# Mutating a minibinder against hydroxyisourate hydrolase

A tryptophan stands out on the β-sheet of hydroxyisourate hydrolase from Actinocorallia, at the site where a 77-residue minibinder was modeled. All structures and binding outcomes described here were computed, and none was measured in the laboratory.

Target sequence: MSLTLRVVDSVRGRPAAELPVRLDRYDGNTWQAVDEGVTGGAGELAFAVAEAGLYRARAAIGQYFTTKFPEIQIIFEFTPGDRVELQVTPAGYSACLVTP

Starting binder: SDYSSLGFSVSGNLENRNGNGFFLRIVQRFKYNKKTGKLVARIKAEASAPASERLVRAAYESVREHRDTVRRILKAD

Backbone model:
């Protein structure tokens, strides 16, 4: 199973391609690195993750926009089959966790 | 100006069963004084409903990491 992320550039109304994302899992004490990648042309990225848990996606929007926000972090309870949908602008973002 | 700033935002979901996005949002704004070398942080926290203790603790750990990262970036240049 995988954890999938879809990112939309809300300024242009297009997929946010080539956005670096790091994925971490909370072990109850600290964040542990799990994986990282870059969104594709459709704004999508999939991580090979099989375990439910508390995860954090760190999106490097400062490498995508000219902004004073170098990074945003989304923390969510993941269950296999969930998808993360993220909309970004230089000044903010919105996100939701989509369950089957 | 002799100031630079960086912003960070951390958000978490409470109970993701309905696909709802943000529940807990913490926004950090850092202001660095190039003359004095001092780093000042302003933190604003917003919540739409009570968050679990685990989510809050995880979010605070992320906030702490941001301060360390900002310090490294601004100290380097």
């Amino acid at each position: 199973m995988s954890l999938t992320l879809r990112v939309v550039d809300s300024v242009r109304g297009r997929p946010a391609a080539e956005l670096p994302v790091r994925l971490d899992r909370y072990d109850g004490n600290t964040w542990q690195a799990v994986d990282e990648g870059v969104t594709g042309g459709a704004g999508e990225l999939a991580f090979a993750v099989a375990e439910a848990g508390l995860y954090r996606a760190r999106a490097a929007i400062g490498q995508y926009f000219t902004t004073k926000f170098p990074e945003i972090q989304i923390i969510f309870e993941f269950t296999p089959g969930d998808r993360v949908e993220l909309q970004v602008t230089p000044a903010g973002y919105s996100a939701c966790l989509v369950t089957p | 100006s002799d100031y630079s700033s960086l912003g960070f935002s951390v958000s978490g979901n409470l109970e993701n069963r309905n696909g709802n996005g943000f529940f807990l949002r913490i926004v950090q704004r850092f202001k660095y004084n190039k003359k004095t070398g001092k780093l000042v942080a302003r933190i604003k926290a917003e919540a739409s409903a009570p968050a679990s203790e685990r989510l809050v603790r995880a979010a605070y750990e992320s906030v702490r990491e941001h301060r360390d990262t900002v310090r490294r970036i601004l100290k380097a240049d």

In the starting model, the binder's first strand paired with the target backbone at Gln73 and Ile75, while its helix lay against target Trp31, Tyr26, Leu54 and Arg56. Each step mutated the best design so far and was compared with it.

Step 1. The modeled complex suggested that Gly12→Phe/Arg17→Lys loosened binding. Binder Gly12 had grazed target Ile75, Arg17 had no lasting contact from its loop, and the variant had no reliable pose. A phenyl ring may have crowded the paired strands, but neither mutation was tested alone.

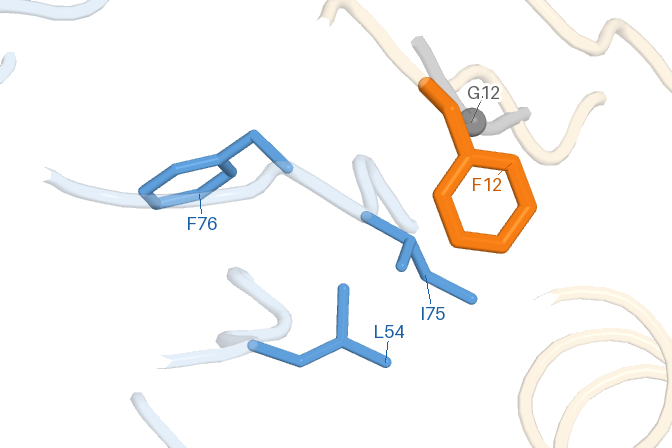
Gly12→Phe near target Leu54, Ile75 and Phe76, with the old residue gray, the new one orange and the target's residues blue. The close-ups each come from a single predicted structure, whose polar contacts are dashed; the text goes by what most predictions agree on, which may be fewer bonds.

Step 2. The predicted effect of Ala58→Trp on affinity was detrimental. This helix alanine had nestled against target Tyr26 and Trp31, its backbone hydrogen-bonded to the latter. The variant could not be placed with confidence, suggesting too little room for another large ring.

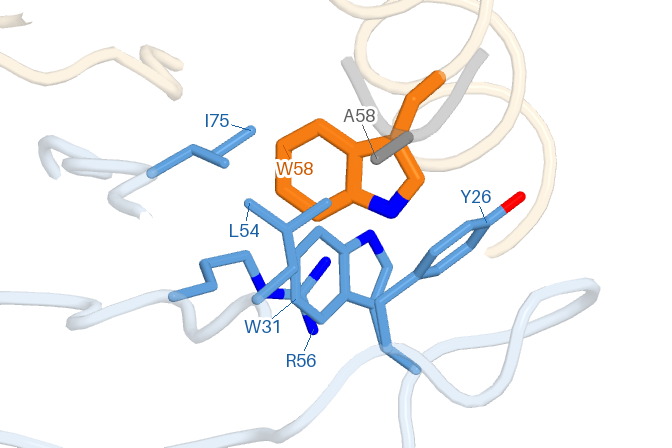
Ala58→Trp laid onto the earlier pose, beside target Tyr26, Trp31 and Leu54.

Step 3. Asn16→Asp was flagged by the prediction as probably binding more loosely. The binder's loop asparagine had only brushed target Thr99, and with aspartate the pose became uncertain. The swap added negative charge with little change in shape, but so faint a contact did not explain the loss.

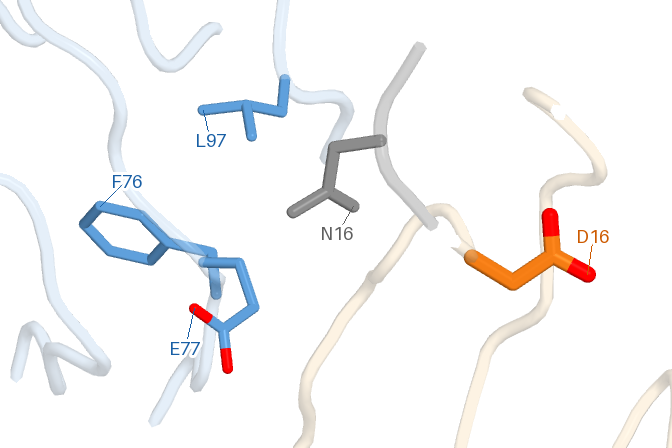
Asn16→Asp laid onto the earlier pose, near target Phe76, Glu77 and Leu97.

Step 4. Benchmarked against the best design so far, Gly7→Leu ranked higher for predicted binding. This strand position kept its backbone hydrogen bond with target Lys68 and gained packing against Lys68 and Phe69, while binder Arg25 came to rest on target Tyr93. Leucine probably buried nonpolar surface that glycine could not reach, and may also have steadied the strand. The mutation was carried forward.

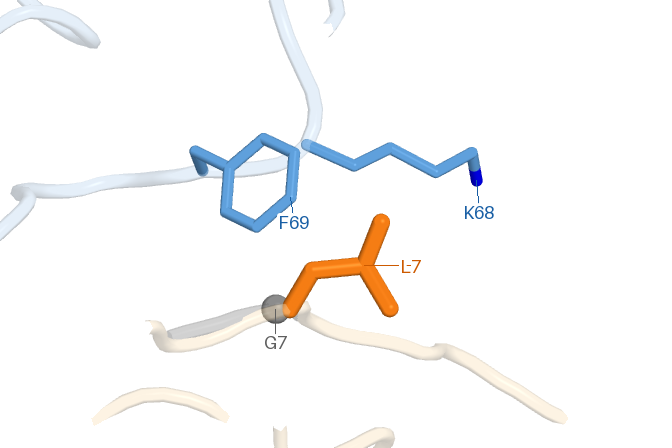
Gly7→Leu beside target Lys68 and Phe69.

Step 5. Modeling suggested that Leu55→Asn greatly loosened binding. The helix leucine had leaned on target Ile75, and no dependable pose emerged with asparagine. A polar amide was probably a poor partner for this hydrophobic patch.

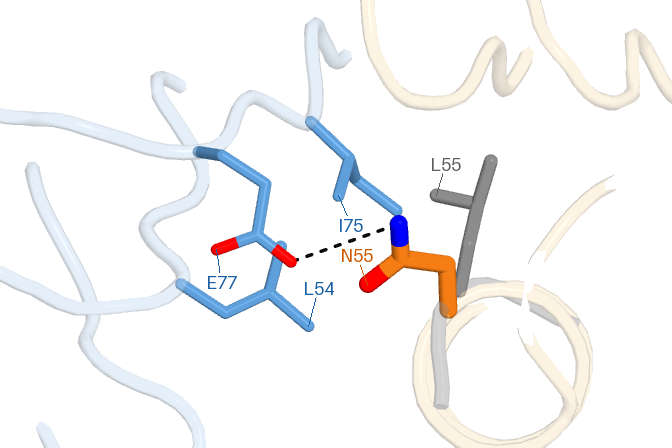
Leu55→Asn near target Leu54, Ile75 and Glu77.

Step 6. No effect on affinity was expected from Val27→Asp. Neither residue made steady contact with the target from the binder's second strand, which plausibly explained the tolerance for a new charge. Valine was retained.

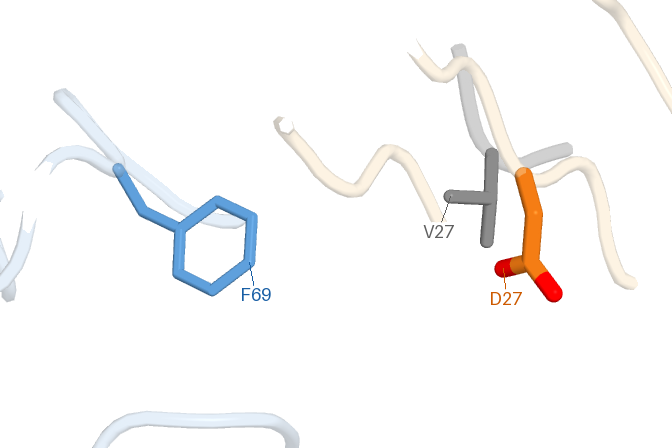
Val27→Asp with target Phe69.

Step 7. Arg25→Asn was flagged as probably far looser in the model. The second-strand arginine had rested on target Tyr93, and the variant lacked a trustworthy pose. Asparagine has less reach and is less at home in strands, so the cost may have involved the binder's own sheet as well as that contact.

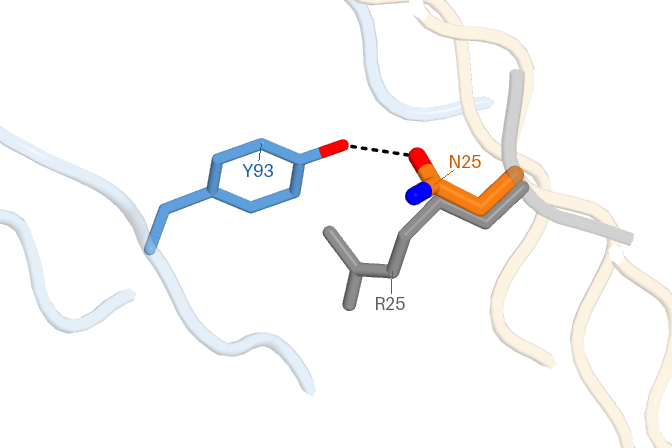
Arg25→Asn near target Tyr93.

Step 8. Against the best design so far, Ser62→Asp ranked far lower for predicted binding. From the helix, serine had hydrogen-bonded to target Trp31, Arg56 and Gln73, whereas aspartate gave no convincing complex. A hydroxyl can both donate and accept hydrogen bonds. The larger carboxylate only accepts them and is costly to bury, which may have outweighed any attraction to the arginine.

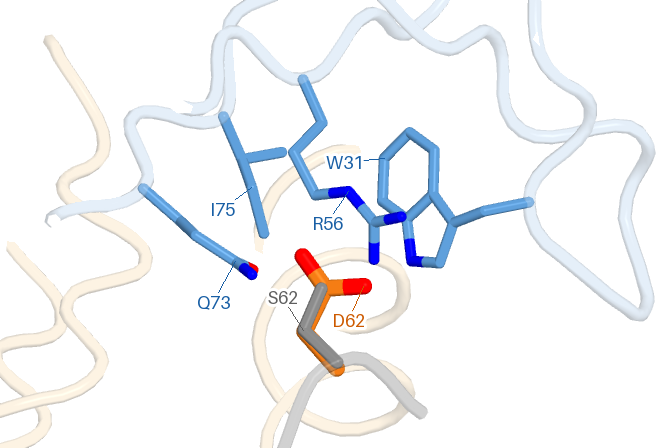
Ser62→Asp laid onto the earlier pose, among target Trp31, Arg56 and Gln73.

Step 9. The modeled complex suggested that Ala59→Ile/Ser62→Trp loosened binding severely. Binder Ala59 had lightly touched target Ile75, near Ser62 and its hydrogen bonds. With both enlarged, the binder's placement became unreliable. The added bulk may have held the helix off the sheet, though the two effects could not be separated.

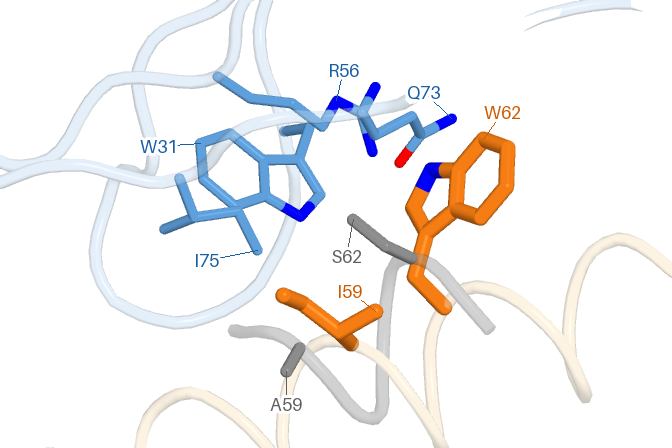
Ala59→Ile/Ser62→Trp laid onto the earlier pose, near target Trp31, Arg56, Gln73 and Ile75.

Step 10. The computed effect of Ala58→Arg on affinity was strongly detrimental. The alanine's fit against target Tyr26 and Trp31 gave way to an uncertain pose. Two chemically different large residues had now lost here, pointing to size as the likely constraint.

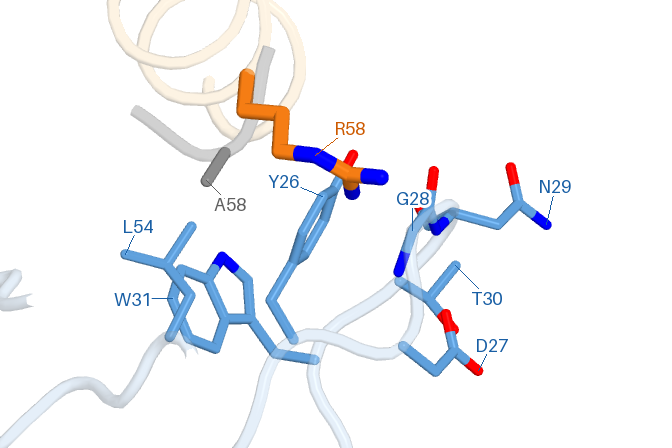
Ala58→Arg laid onto the earlier pose, beside target Tyr26, Trp31 and the residues between them.

Step 11. Phe8→Gln/Arg25→His was flagged by the prediction as probably much looser. Binder Phe8 had lain against target Glu71, and binder Arg25 against target Tyr93, but the variant had no well-defined placement. Either mutation could have removed useful packing or unsettled the binder's sheet.

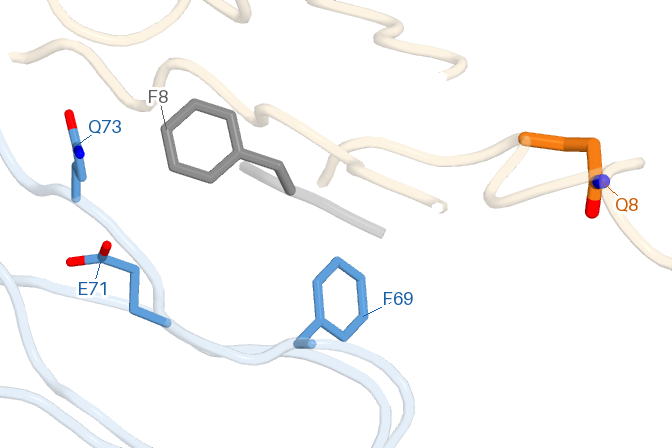
Phe8→Gln laid onto the earlier pose, near target Phe69, Glu71 and Gln73.

Step 12. Compared with the best design so far, Gly12→Lys ranked far lower for modeled binding. Glycine's glancing contact with target Ile75 was replaced by no credible pose at all. A long, charged side chain probably suited this nonpolar neighbor poorly.

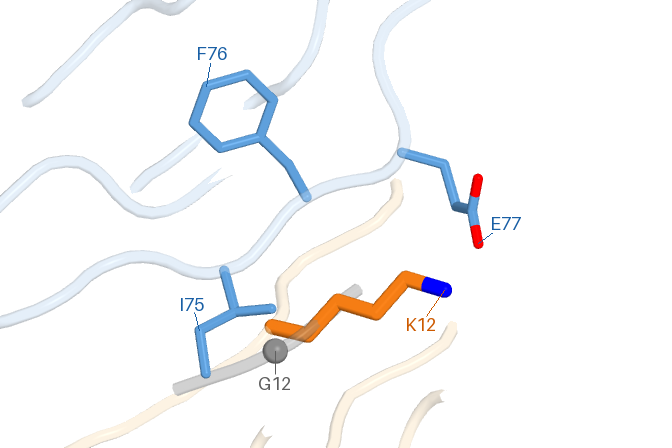
Gly12→Lys near target Ile75, Phe76 and Glu77.

Step 13. Modeling suggested that Ser11→Leu/Arg54→Lys loosened binding. Binder Ser11 had paired with the target backbone at Gln73 and Ile75 and hydrogen-bonded to Tyr93; in a shifted pose, leucine merely skimmed target Glu77 and Leu97. On the helix, lysine kept arginine's contact with target Leu54 and added Tyr26. Binder Leu6 lost target Pro70, and binder Leu7 lost its bond to target Lys68 and its packing against Phe69. Disrupted strand pairing was the likely cost.

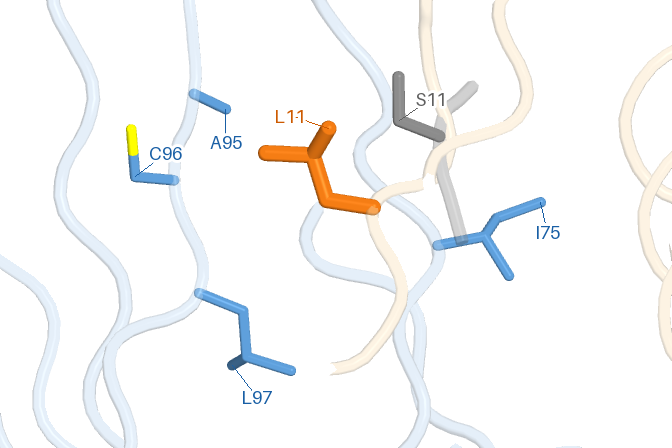
Ser11→Leu near target Ile75, Ala95, Cys96 and Leu97, with the old binder laid onto the new pose.

Step 14. Leu14→Ile had essentially no predicted effect on affinity. The loop leucine had touched target Ile74, Phe76, Ala95, Cys96 and Leu97, while isoleucine held no consistent contact. The contacts did not explain why this cost so little. Leucine stayed.

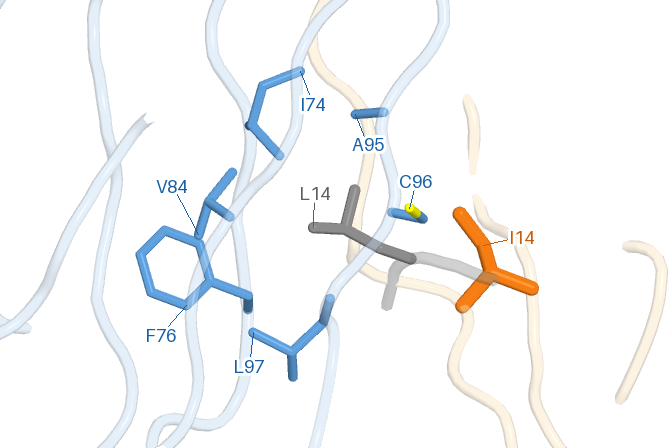
Leu14→Ile near target Ile74, Phe76, Ala95, Cys96 and Leu97.

Step 15. Ser11→Val/Phe22→Trp was flagged as probably looser in the model. Valine preserved the strand pairing and the packing against target Tyr93, but lacked serine's hydrogen bond to that tyrosine. In a binder loop, Phe22 had met target Ala95, whereas tryptophan found no stable partner. Either loss could have been responsible.

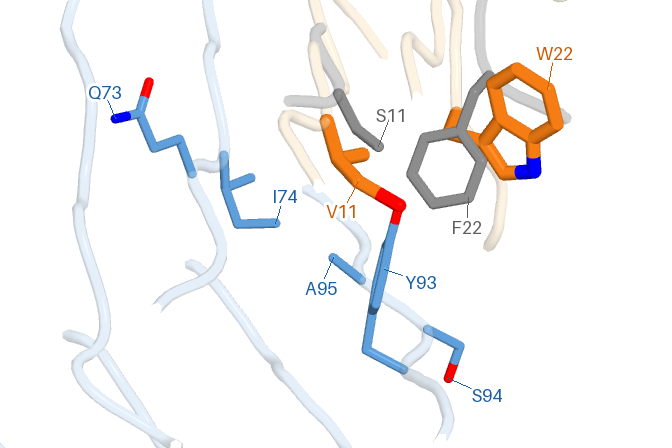
Ser11→Val/Phe22→Trp near target Gln73, Tyr93 and Ala95.

Step 16. Benchmarked against the best design so far, His66→Asn ranked higher for predicted binding. Both helix residues hydrogen-bonded to target Gln73. Elsewhere, binder Ser62 lost its bond to that glutamine, and binder Arg25 left target Tyr93. The smaller amide may have fitted more comfortably, though the contacts alone did not account for the gain. The mutation was kept alongside Leu7.

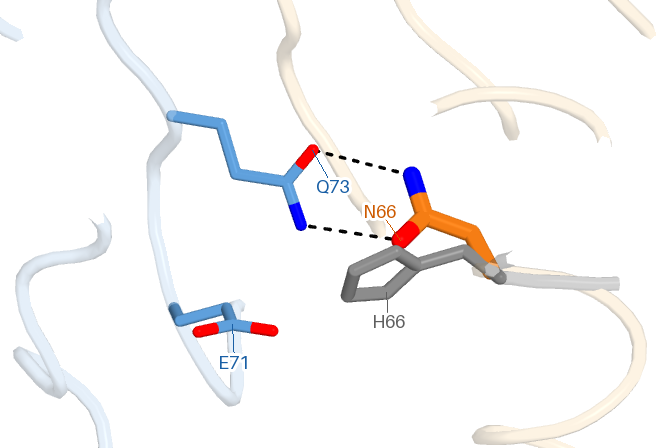
His66→Asn beside target Glu71 and Gln73.

Step 17. The modeled complex suggested that Gly12→Val/Asn13→Leu tightened binding. Valine packed against target Ile75, which glycine had scarcely reached. Leucine kept the backbone bond to Ile75 and traded asparagine's hydrogen bond to the target Ala95 backbone for packing against Ile74, Phe76, Ala95, Cys96 and Leu97. Binder Asn16 gained a backbone bond with target Leu97, and binder Leu55 met target Leu54, although binder Ser9 and Phe22 lost some packing. Burying nonpolar surface on both faces of the strand probably helped, but neither mutation could be credited alone. Both were carried forward.

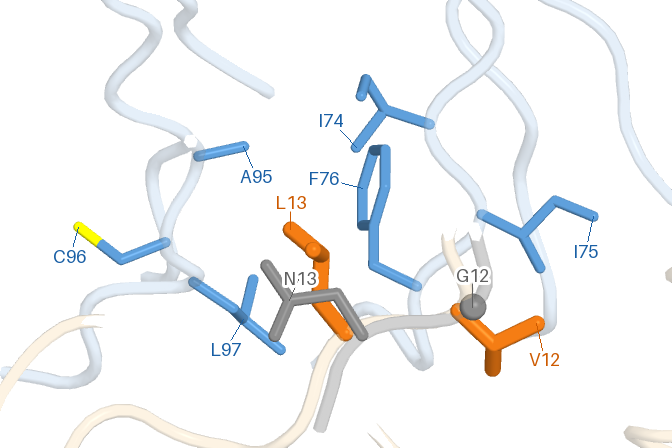
Gly12→Val/Asn13→Leu among target Ile74, Ile75, Phe76, Ala95, Cys96 and Leu97.

Step 18. The expected effect of Val10→Glu on affinity was strongly detrimental. The strand valine had covered target Gln73 and Ile75, while glutamate kept only Gln73. Binder Ser11 gained a backbone bond to target Tyr93, but binder Leu7 and Asn16 lost their backbone bonds to the target, and binder Leu13 slipped off target Phe76. A charge beside Ile75 probably disturbed the pairing along the whole strand.

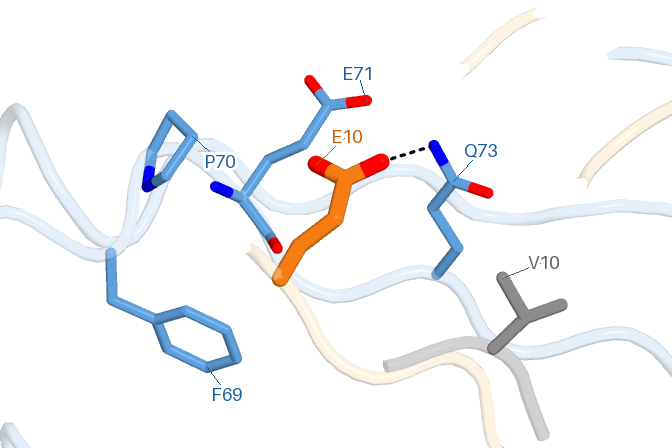
Val10→Glu near target Phe69, Pro70, Glu71 and Gln73, with the old binder laid onto the new pose.

The best design overall came from step 17 and carried Gly7→Leu/Gly12→Val/Asn13→Leu/His66→Asn. It ranked far above the start for predicted binding, with a confidently modeled interface.

Final binder: SDYSSLLFSVSVLLENRNGNGFFLRIVQRFKYNKKTGKLVARIKAEASAPASERLVRAAYESVRENRDTVRRILKAD

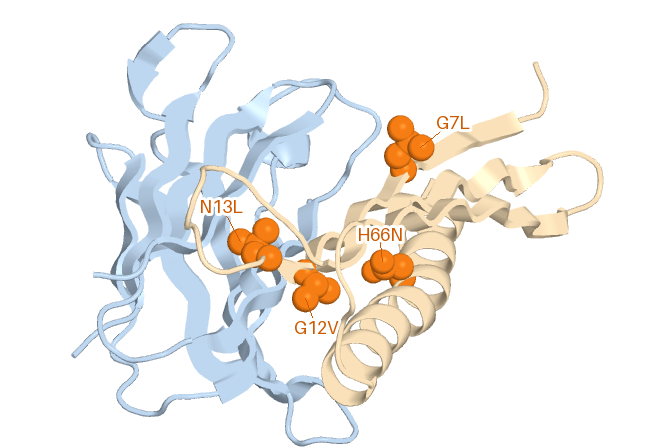
The whole final complex, with the target pale blue, the binder pale orange and the side chains that differ from the start as orange spheres.

Against this target, the predictions favored a binder strand paired with the target backbone at Lys68, Gln73 and Ile75. They favored leucine at binder position 7 against target Lys68 and Phe69, and valine at 10 against target Ile75. Valine at 12 and leucine at 13, tested only together, covered the hydrophobic surface around target Ile75 and Phe76. Serines at binder positions 9 and 11 supplied hydrogen bonds to target Tyr93.

On the binder's helix, the predictions favored nonpolar Leu55, small Ala58 and Ser62 beside target Trp31, and Asn66 as a compact polar partner for target Gln73. They argued against bulk at binder position 58, charge at 10, 12 or 62, aspartate at 16, and asparagine at 25 or 55.